# Minibinder mutations against a Sphingobium DUF3168 domain-containing protein

Target, the Sphingobium DUF3168 domain-containing protein: MDMQQALRARLLADGPVSALASGRVFWGIRPPKSLLPAITLNIIPTVLAEHMKGEQSLQFFRVQMDCWGDSYAAAQGLVSAALACLLPRSKTDEYYFRPASATMPRDLSEENAAGTIHRKQTDLTIRFSLA

Starting binder: MSEKEKLKRKLAMAAGAAAFKVAAYDYPLFPVTKEQAEERLKEFEKVMEEFKKEFPEEEVKKFKKLFEDLYKRFEEVKKEQ

The two are predicted to dock like this:
Amino acid sequence: MDMQQALRARLLADGPVSALASGRVFWGIRPPKSLLPAITLNIIPTVLAEHMKGEQSLQFFRVQMDCWGDSYAAAQGLVSAALACLLPRSKTDEYYFRPASATMPRDLSEENAAGTIHRKQTDLTIRFSLA
Amino acid sequence: MSEKEKLKRKLAMAAGAAAFKVAAYDYPLFPVTKEQAEERLKEFEKVMEEFKKEFPEEEVKKFKKLFEDLYKRFEEVKKEQ
Repeated sequence: MDMQQALRARLLADGPVSALASGRVFWGIRPPKSLLPAITLNIIPTVLAEHMKGEQSLQFFRVQMDCWGDSYAAAQGLVSAALACLLPRSKTDEYYFRPASATMPRDLSEENAAGTIHRKQTDLTIRFSLA
Repeated sequence: MSEKEKLKRKLAMAAGAAAFKVAAYDYPLFPVTKEQAEERLKEFEKVMEEFKKEFPEEEVKKFKKLFEDLYKRFEEVKKEQ
């Protein structure tokens, strides 16, 4: 299981995240007609080696996380639950995840043919090493 | 959305908010006060009481365990600060 799959699995295993989004945690784009609330995750390109000088086994990725809701409260509840899941250190079978860092979530509501979709966006720095 | 689904969402949102405040207080990426974390734990407990009336005991136990873990973690952090 690679880091992206492991990160998604952490979110899917979290009680509050699962209760809000069920299995709706997606790398990339939400499937058409998927229900809300949902999470999307997108890699933000960065230069890994220069950012983690001194620790050859320690890696990081920057991830844009969007929490989508059919109401403002649902999007806010989901981003809070997801941050609570990802900020603390965690160990999976494949990885040690150190405490993540995150930007303060920002509001990015979108209009479409179906109306307003609420969006809370945060940029994560996910630090990890092989377990 | 059914009234039971609305209550489940309400509890999940309360749980997420409490968990975030406890994590943020323990790990200071965000300015979170003791009072803010306490307020969210109390709100979660209030919604939990409502939830217990409508949902199976097995599901109630999952959220009760989360509350107990959050409370325990928060008390540990307060002693160190």

All structures and effects here were computed from predictions of the interface, not measured.

## Helix 1 and the adjoining loop

The first mutant combined M13→L and A15→V in the binder's helix 1, and it ranked better. M13 had touched target L20, A73 and G77, whereas L13 lay against A73 and Q76. V15 kept the alanine's contact with target P16 and also reached L20, so the branched side chains may have covered this nonpolar patch more snugly. The pose shifted, and binder R9 left target P37 and a salt bridge with D70 for S71 and A73. Neither mutation could be credited alone, and both were carried forward in the best design so far.

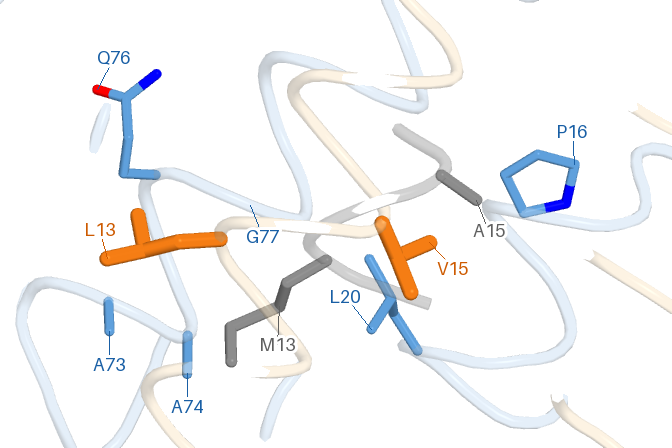
M13→L and A15→V near target P16, L20, A73 and Q76, with old side chains in gray, new ones in orange and target residues in blue. These views use one predicted model apiece and draw its polar contacts as dashes; a bond that most other predictions lack is treated as absent in the text.

With A24→L in helix 1 and Y27→F in the loop, predicted affinity fell sharply. Binder A24 had grazed target L87, and Y27 had rested on target P88 and P99, but neither replacement held a consistent contact. The leucine's bulk or the loss of the tyrosine hydroxyl may have unseated this region.

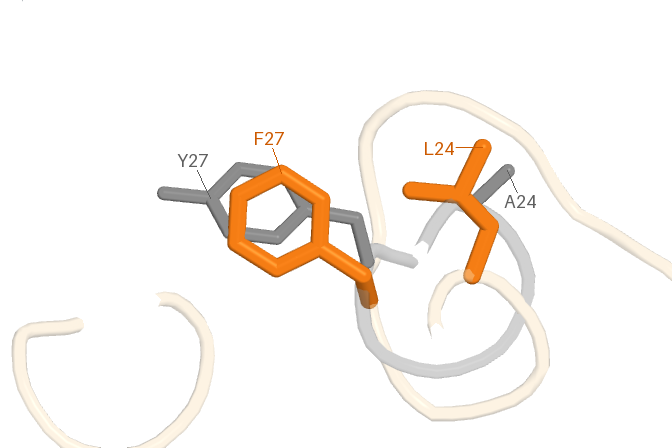
A24→L and Y27→F, with the old binder laid onto the new pose and no target residue near enough to draw.

Pairing A24→I with the loop mutation F30→Y ranked far worse. Both original residues had met target L87, the alanine only lightly. The mutant could not be placed reliably on the target, so its contacts were unknown. A branched side chain or an added hydroxyl may have fitted poorly beside that leucine.

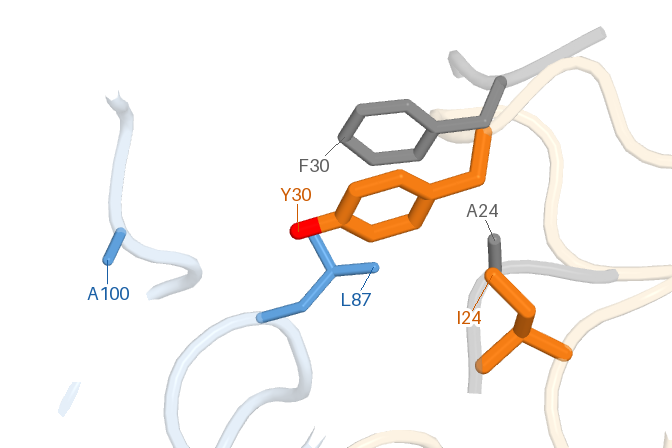
A24→I and F30→Y laid onto the earlier design's pose, with target L87 and A100.

The neighboring helix 1 mutations A23→F and A24→Y were strongly disfavored by the calculation. The binder's alanines had faced target A84 and L87, respectively, and with aromatic rings in their place no dependable complex emerged. Crowding was a plausible cause.

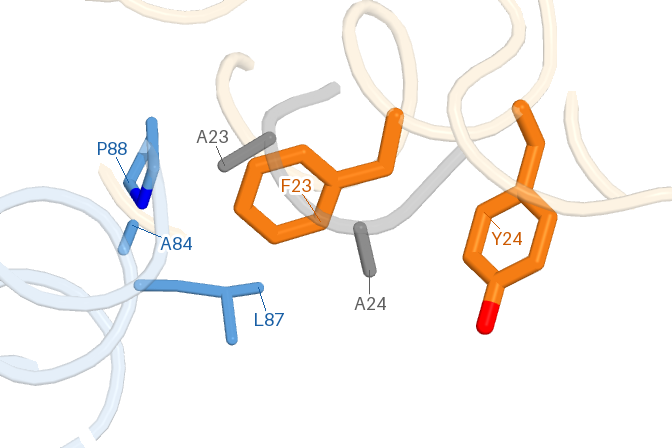
A23→F and A24→Y laid onto the earlier design's pose, with target A84, L87 and P88.

## Helices 1 and 3 against the target's helices

L13→A with A17→G was predicted to diminish binding greatly. Binder A13 only brushed target A73 and G77, where leucine had lain against A73 and Q76, and binder R9 also lost target A73. Position 17 stayed in marginal contact with target S80, while binder F20 gained target L87. Lost nonpolar surface could have explained the result, as could glycine's tendency to loosen a helix.

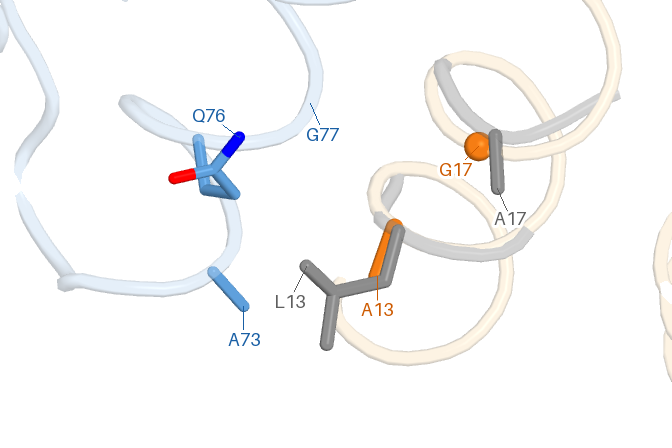
L13→A and A17→G with target A73, Q76 and G77.

When A19→L in helix 1 was joined by L66→E in helix 3, the modelled interface deteriorated severely. Binder A19 and L66 had both touched target P16, with L66 also covering target G15. The mutant had no trustworthy placement. Leucine may have crowded the proline, and glutamate would have offered a charge to a patch unable to pair with it.

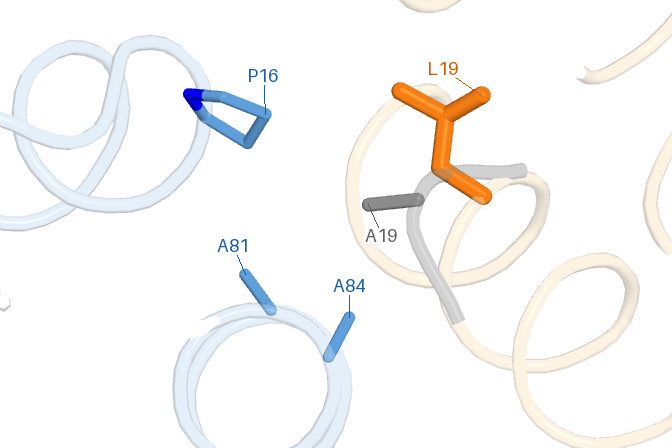
A19→L with target P16, A81 and A84.

The single helix 3 mutation F63→E ranked far worse. The binder's phenylalanine had leaned on target A19, and with glutamate the binding arrangement became uncertain. A carboxylate is a poor partner for a methyl group, and removing the ring may also have disturbed the binder's own fold.

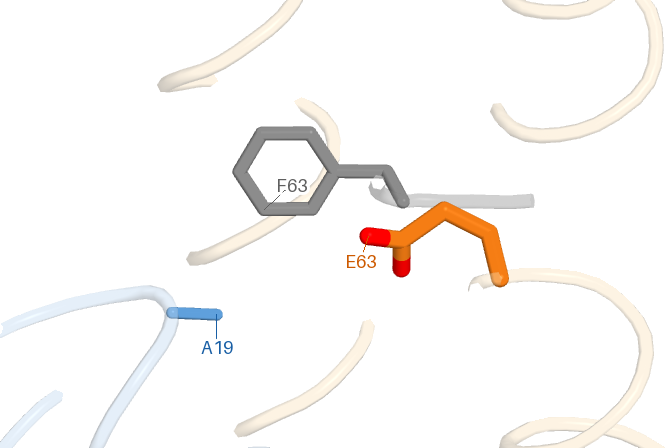
F63→E beside target A19.

Methionine at two helix 1 positions, L13→M and V15→M, brought a steep fall in predicted affinity. Binder M13 kept target A73 but not Q76, and M15 kept target P16 but not L20. The pose shifted: binder A12 reached target A19 and L20, and R9 exchanged target S71 and A73 for the D70 salt bridge. The flexible methionines apparently fitted less well than the branched pair, and the salt bridge did not compensate.

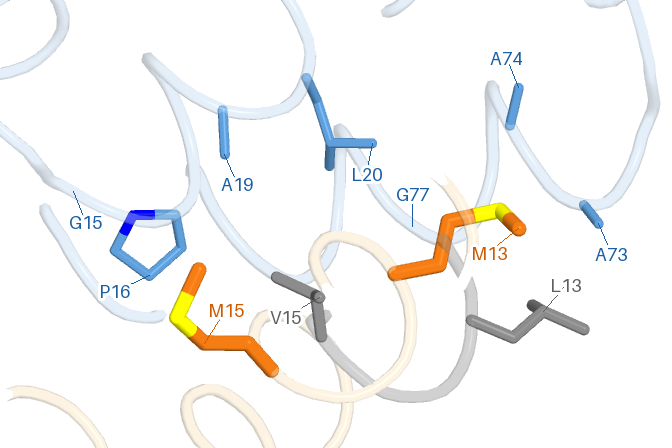
L13→M and V15→M with target P16, A19, L20, A73 and G77.

F20→S, in helix 1, was disfavored by the calculation. The binder's ring had lain across target S80 and L83, whereas serine only skimmed S80 and A84. The small polar side chain probably left this stretch of target helix uncovered.

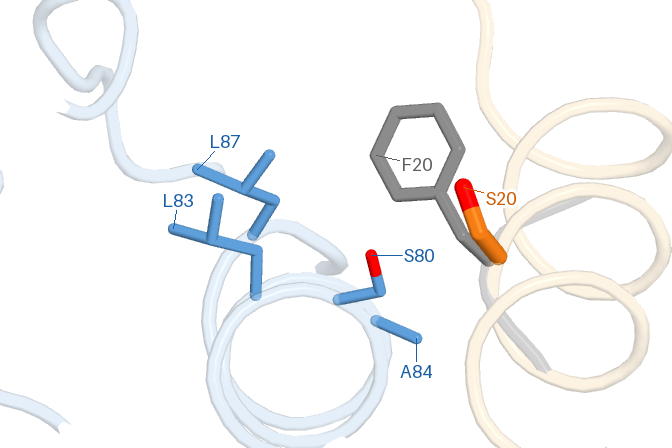
F20→S with target S80, L83, A84 and L87.

A mutant carrying R9→E and G16→I in helix 1 ranked far worse. Binder R9 had contacted target S71 and A73, and G16 had sat just within reach of target G77, S80 and A81. No credible complex was predicted afterward. Glutamate may have been repelled by target D70, or isoleucine may have wedged apart helices that glycine allowed to approach closely.

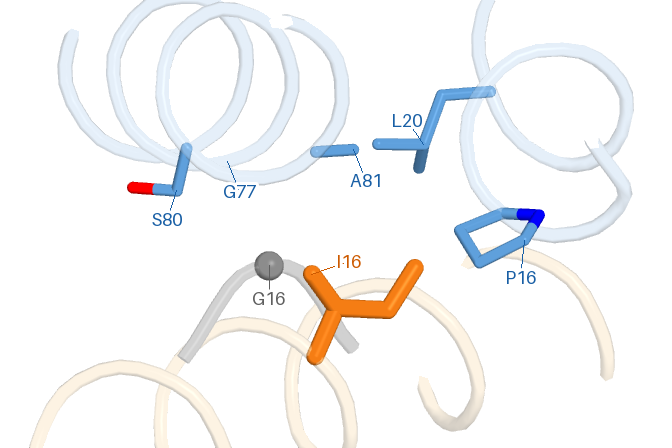
G16→I with target P16, L20, G77, S80 and A81.

Predicted affinity fell with L13→I and the loop mutation Y27→Q. Binder I13 touched target A73 and A74 instead of A73 and Q76, and Q27 did not maintain the tyrosine's contacts with target P88 and P99. The binder shifted, returning its R9 to target P37 and D70. Aromatic rings stack well on prolines, so losing the ring was a plausible cost, though it could not be separated from the change of shape at position 13.

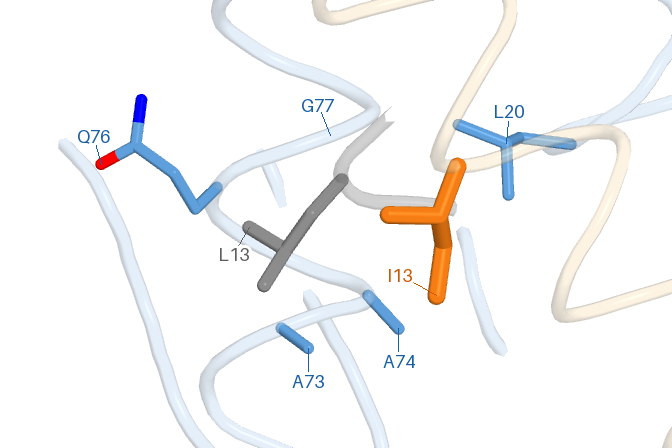
L13→I with target L20, A73, A74, Q76 and G77.

In helix 3, F63→W together with L66→K was heavily disfavored by the calculation. The original binder residues had covered target G15, P16 and A19, and the mutant's position could not be resolved. Tryptophan may have been too large, or lysine too polar, for this patch of small uncharged residues.

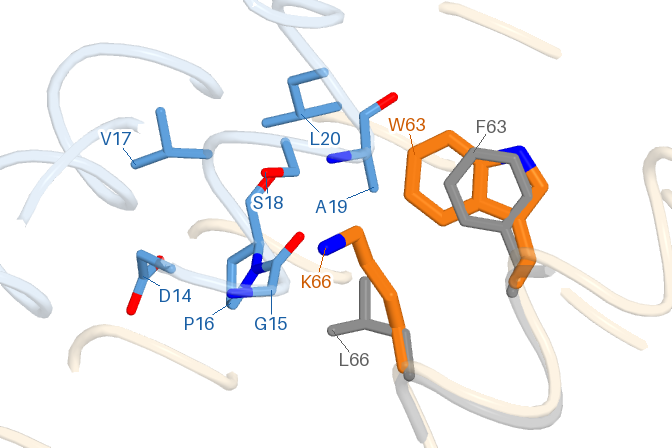
F63→W and L66→K laid onto the earlier design's pose, with target residues D14 through L20.

## The edges of the interface

R73→Y, also in helix 3, made the modelled interface deteriorate greatly. Binder R73 had made no persistent contact with the target, yet the mutant could not be positioned with any certainty. The contacts did not explain this result.

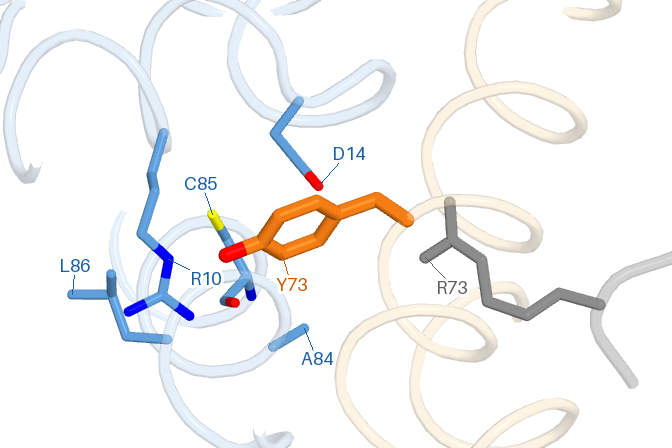
R73→Y laid onto the earlier design's pose, with target R10, D14, A84, C85 and L86.

On its own, A23→F ranked far worse. The binder's alanine had touched target A84, and phenylalanine kept that contact while extending to L87 and P88. Wider contact therefore did not mean a better prediction, perhaps because the ring strained a fit suited to a methyl group. This mutation alone might have accounted for the earlier result with A24→Y.

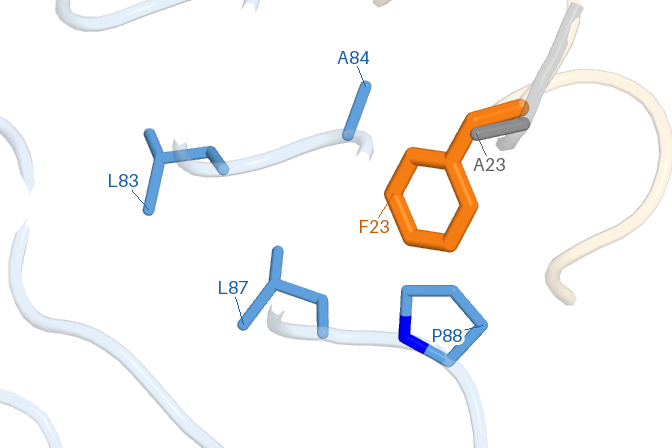
A23→F with target L83, A84, L87 and P88.

R9→Q, early in helix 1, was predicted to boost binding. Glutamine met target S71 and A73 just as arginine had, and in the binder's loop Y27 gained a contact with target R89. Arginine had formed no salt bridge in this pose, so a shorter, neutral side chain may have suited the site better, although the local contacts did not settle the reason. The mutation joined L13 and V15 in the best design so far.

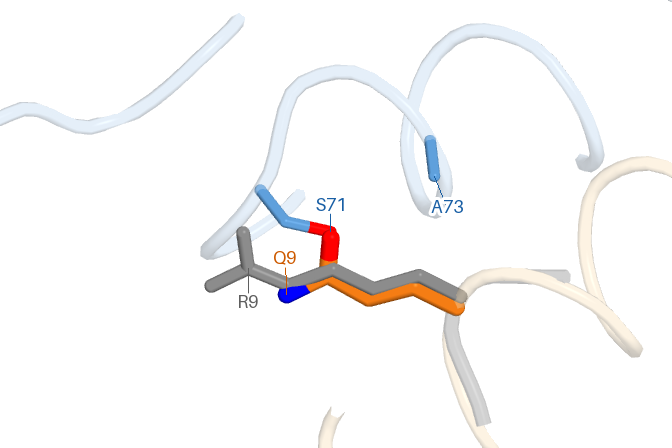
R9→Q beside target S71 and A73.

## The middle of helix 1 and its supporting contacts

With L13→A alone, predicted affinity dropped steeply. Alanine again made only glancing contact with target A73 and G77, in place of leucine's hold on A73 and Q76. Binder Q9 gained a hydrogen bond to target S71 but lost A73. Binder F20 and Y27 reached target L87, while Y27 lost target R89. This mutant isolated position 13, where leucine's nonpolar bulk seemed to matter more than the contacts gained elsewhere.

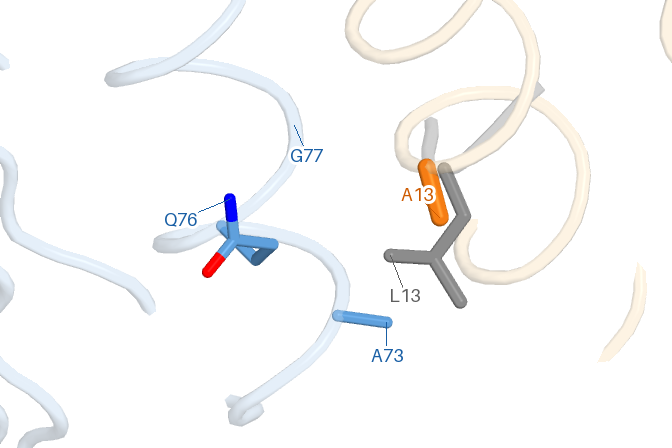
L13→A with target A73, Q76 and G77.

The combination of G16→T and Y27→L was strongly disfavored by the calculation. Binder G16 had lightly touched target G77, S80 and A81, and Y27 had spanned target P88, R89 and P99. The mutant yielded no reliable binding mode. Like isoleucine, threonine branches next to the backbone and may have lacked room, while leucine offered the prolines no aromatic face.

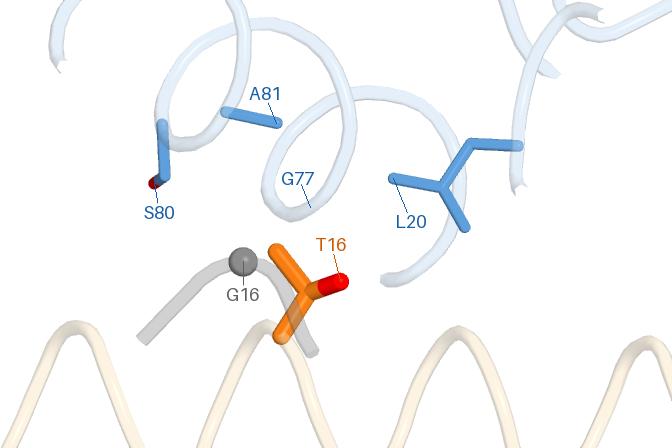
G16→T with target L20, G77, S80 and A81.

A12→G ranked worse. The binder's alanine had made faint contact with target L20, A73, A74 and G77, of which glycine retained L20 and G77. Binder Q9 traded target A73 for a hydrogen bond to S71, and binder Y27 lost target R89. The methyl group probably helped by filling a shallow space or by steadying the helix.

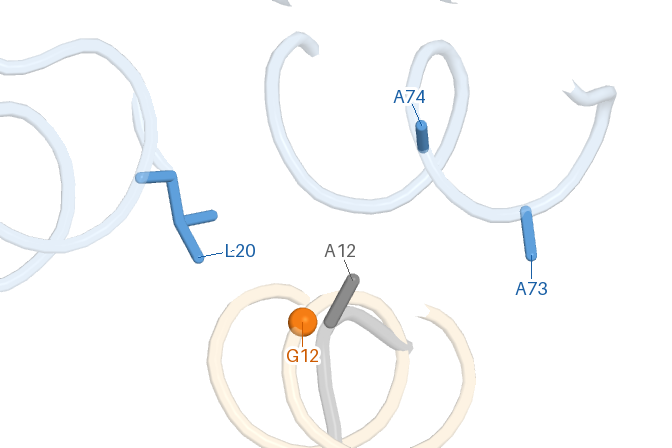
A12→G with target L20, A73 and A74.

L13→Y with F63→V was predicted to diminish binding by a wide margin. Binder Y13 kept target Q76 but lost A73, and V63 fell short of target A19, which phenylalanine had reached. Binder Q9 and Y27 lost target A73 and R89, respectively, although binder F20 gained target L87. Too much bulk at position 13, too little at 63, or both may have been responsible.

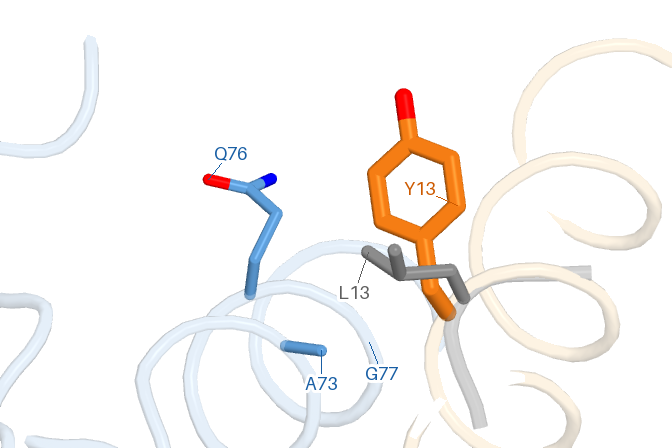
L13→Y with target A73, Q76 and G77.

## The whole interface

The best design overall carried R9→Q, M13→L and A15→V. It ranked far better than the starting binder, and its interface was predicted with confidence.

Final binder: MSEKEKLKQKLALAVGAAAFKVAAYDYPLFPVTKEQAEERLKEFEKVMEEFKKEFPEEEVKKFKKLFEDLYKRFEEVKKEQ

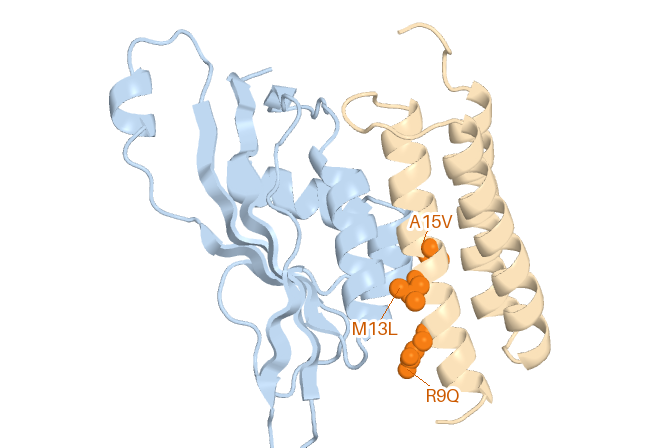
The final complex, with the target in pale blue, the binder in pale orange and side chains that differ from the start as orange spheres.

The predictions favored a largely nonpolar binder face with side chains closely matched to the available space. In helix 1, this meant leucine at 13 against target A73 and Q76, accompanied by valine at 15 against target P16 and L20, and phenylalanine at 20 over target S80 and L83. Glutamine was preferred to arginine at binder position 9, beside target S71 and A73. Small residues filled the gaps: alanine at binder positions 12 and 23 and, on the evidence of paired mutations only, glycine at 16 and alanine at 19 and 24.

Outside helix 1, the favored design kept binder F63 on target A19. It also kept binder L66 on target G15 and P16, binder Y27 on target P88, R89 and P99, and binder F30 on target L87, although these three were never mutated alone.

The predictions argued against bulk at the binder's small positions, against trimming its A12, L13 or F20, and against charges at its nonpolar helix 3 contacts. They also disfavored tyrosine in place of binder R73, for reasons the contacts did not reveal. A salt bridge to target D70 was not needed, as the top-ranked design lacked it and even left binder E5 near that like charge.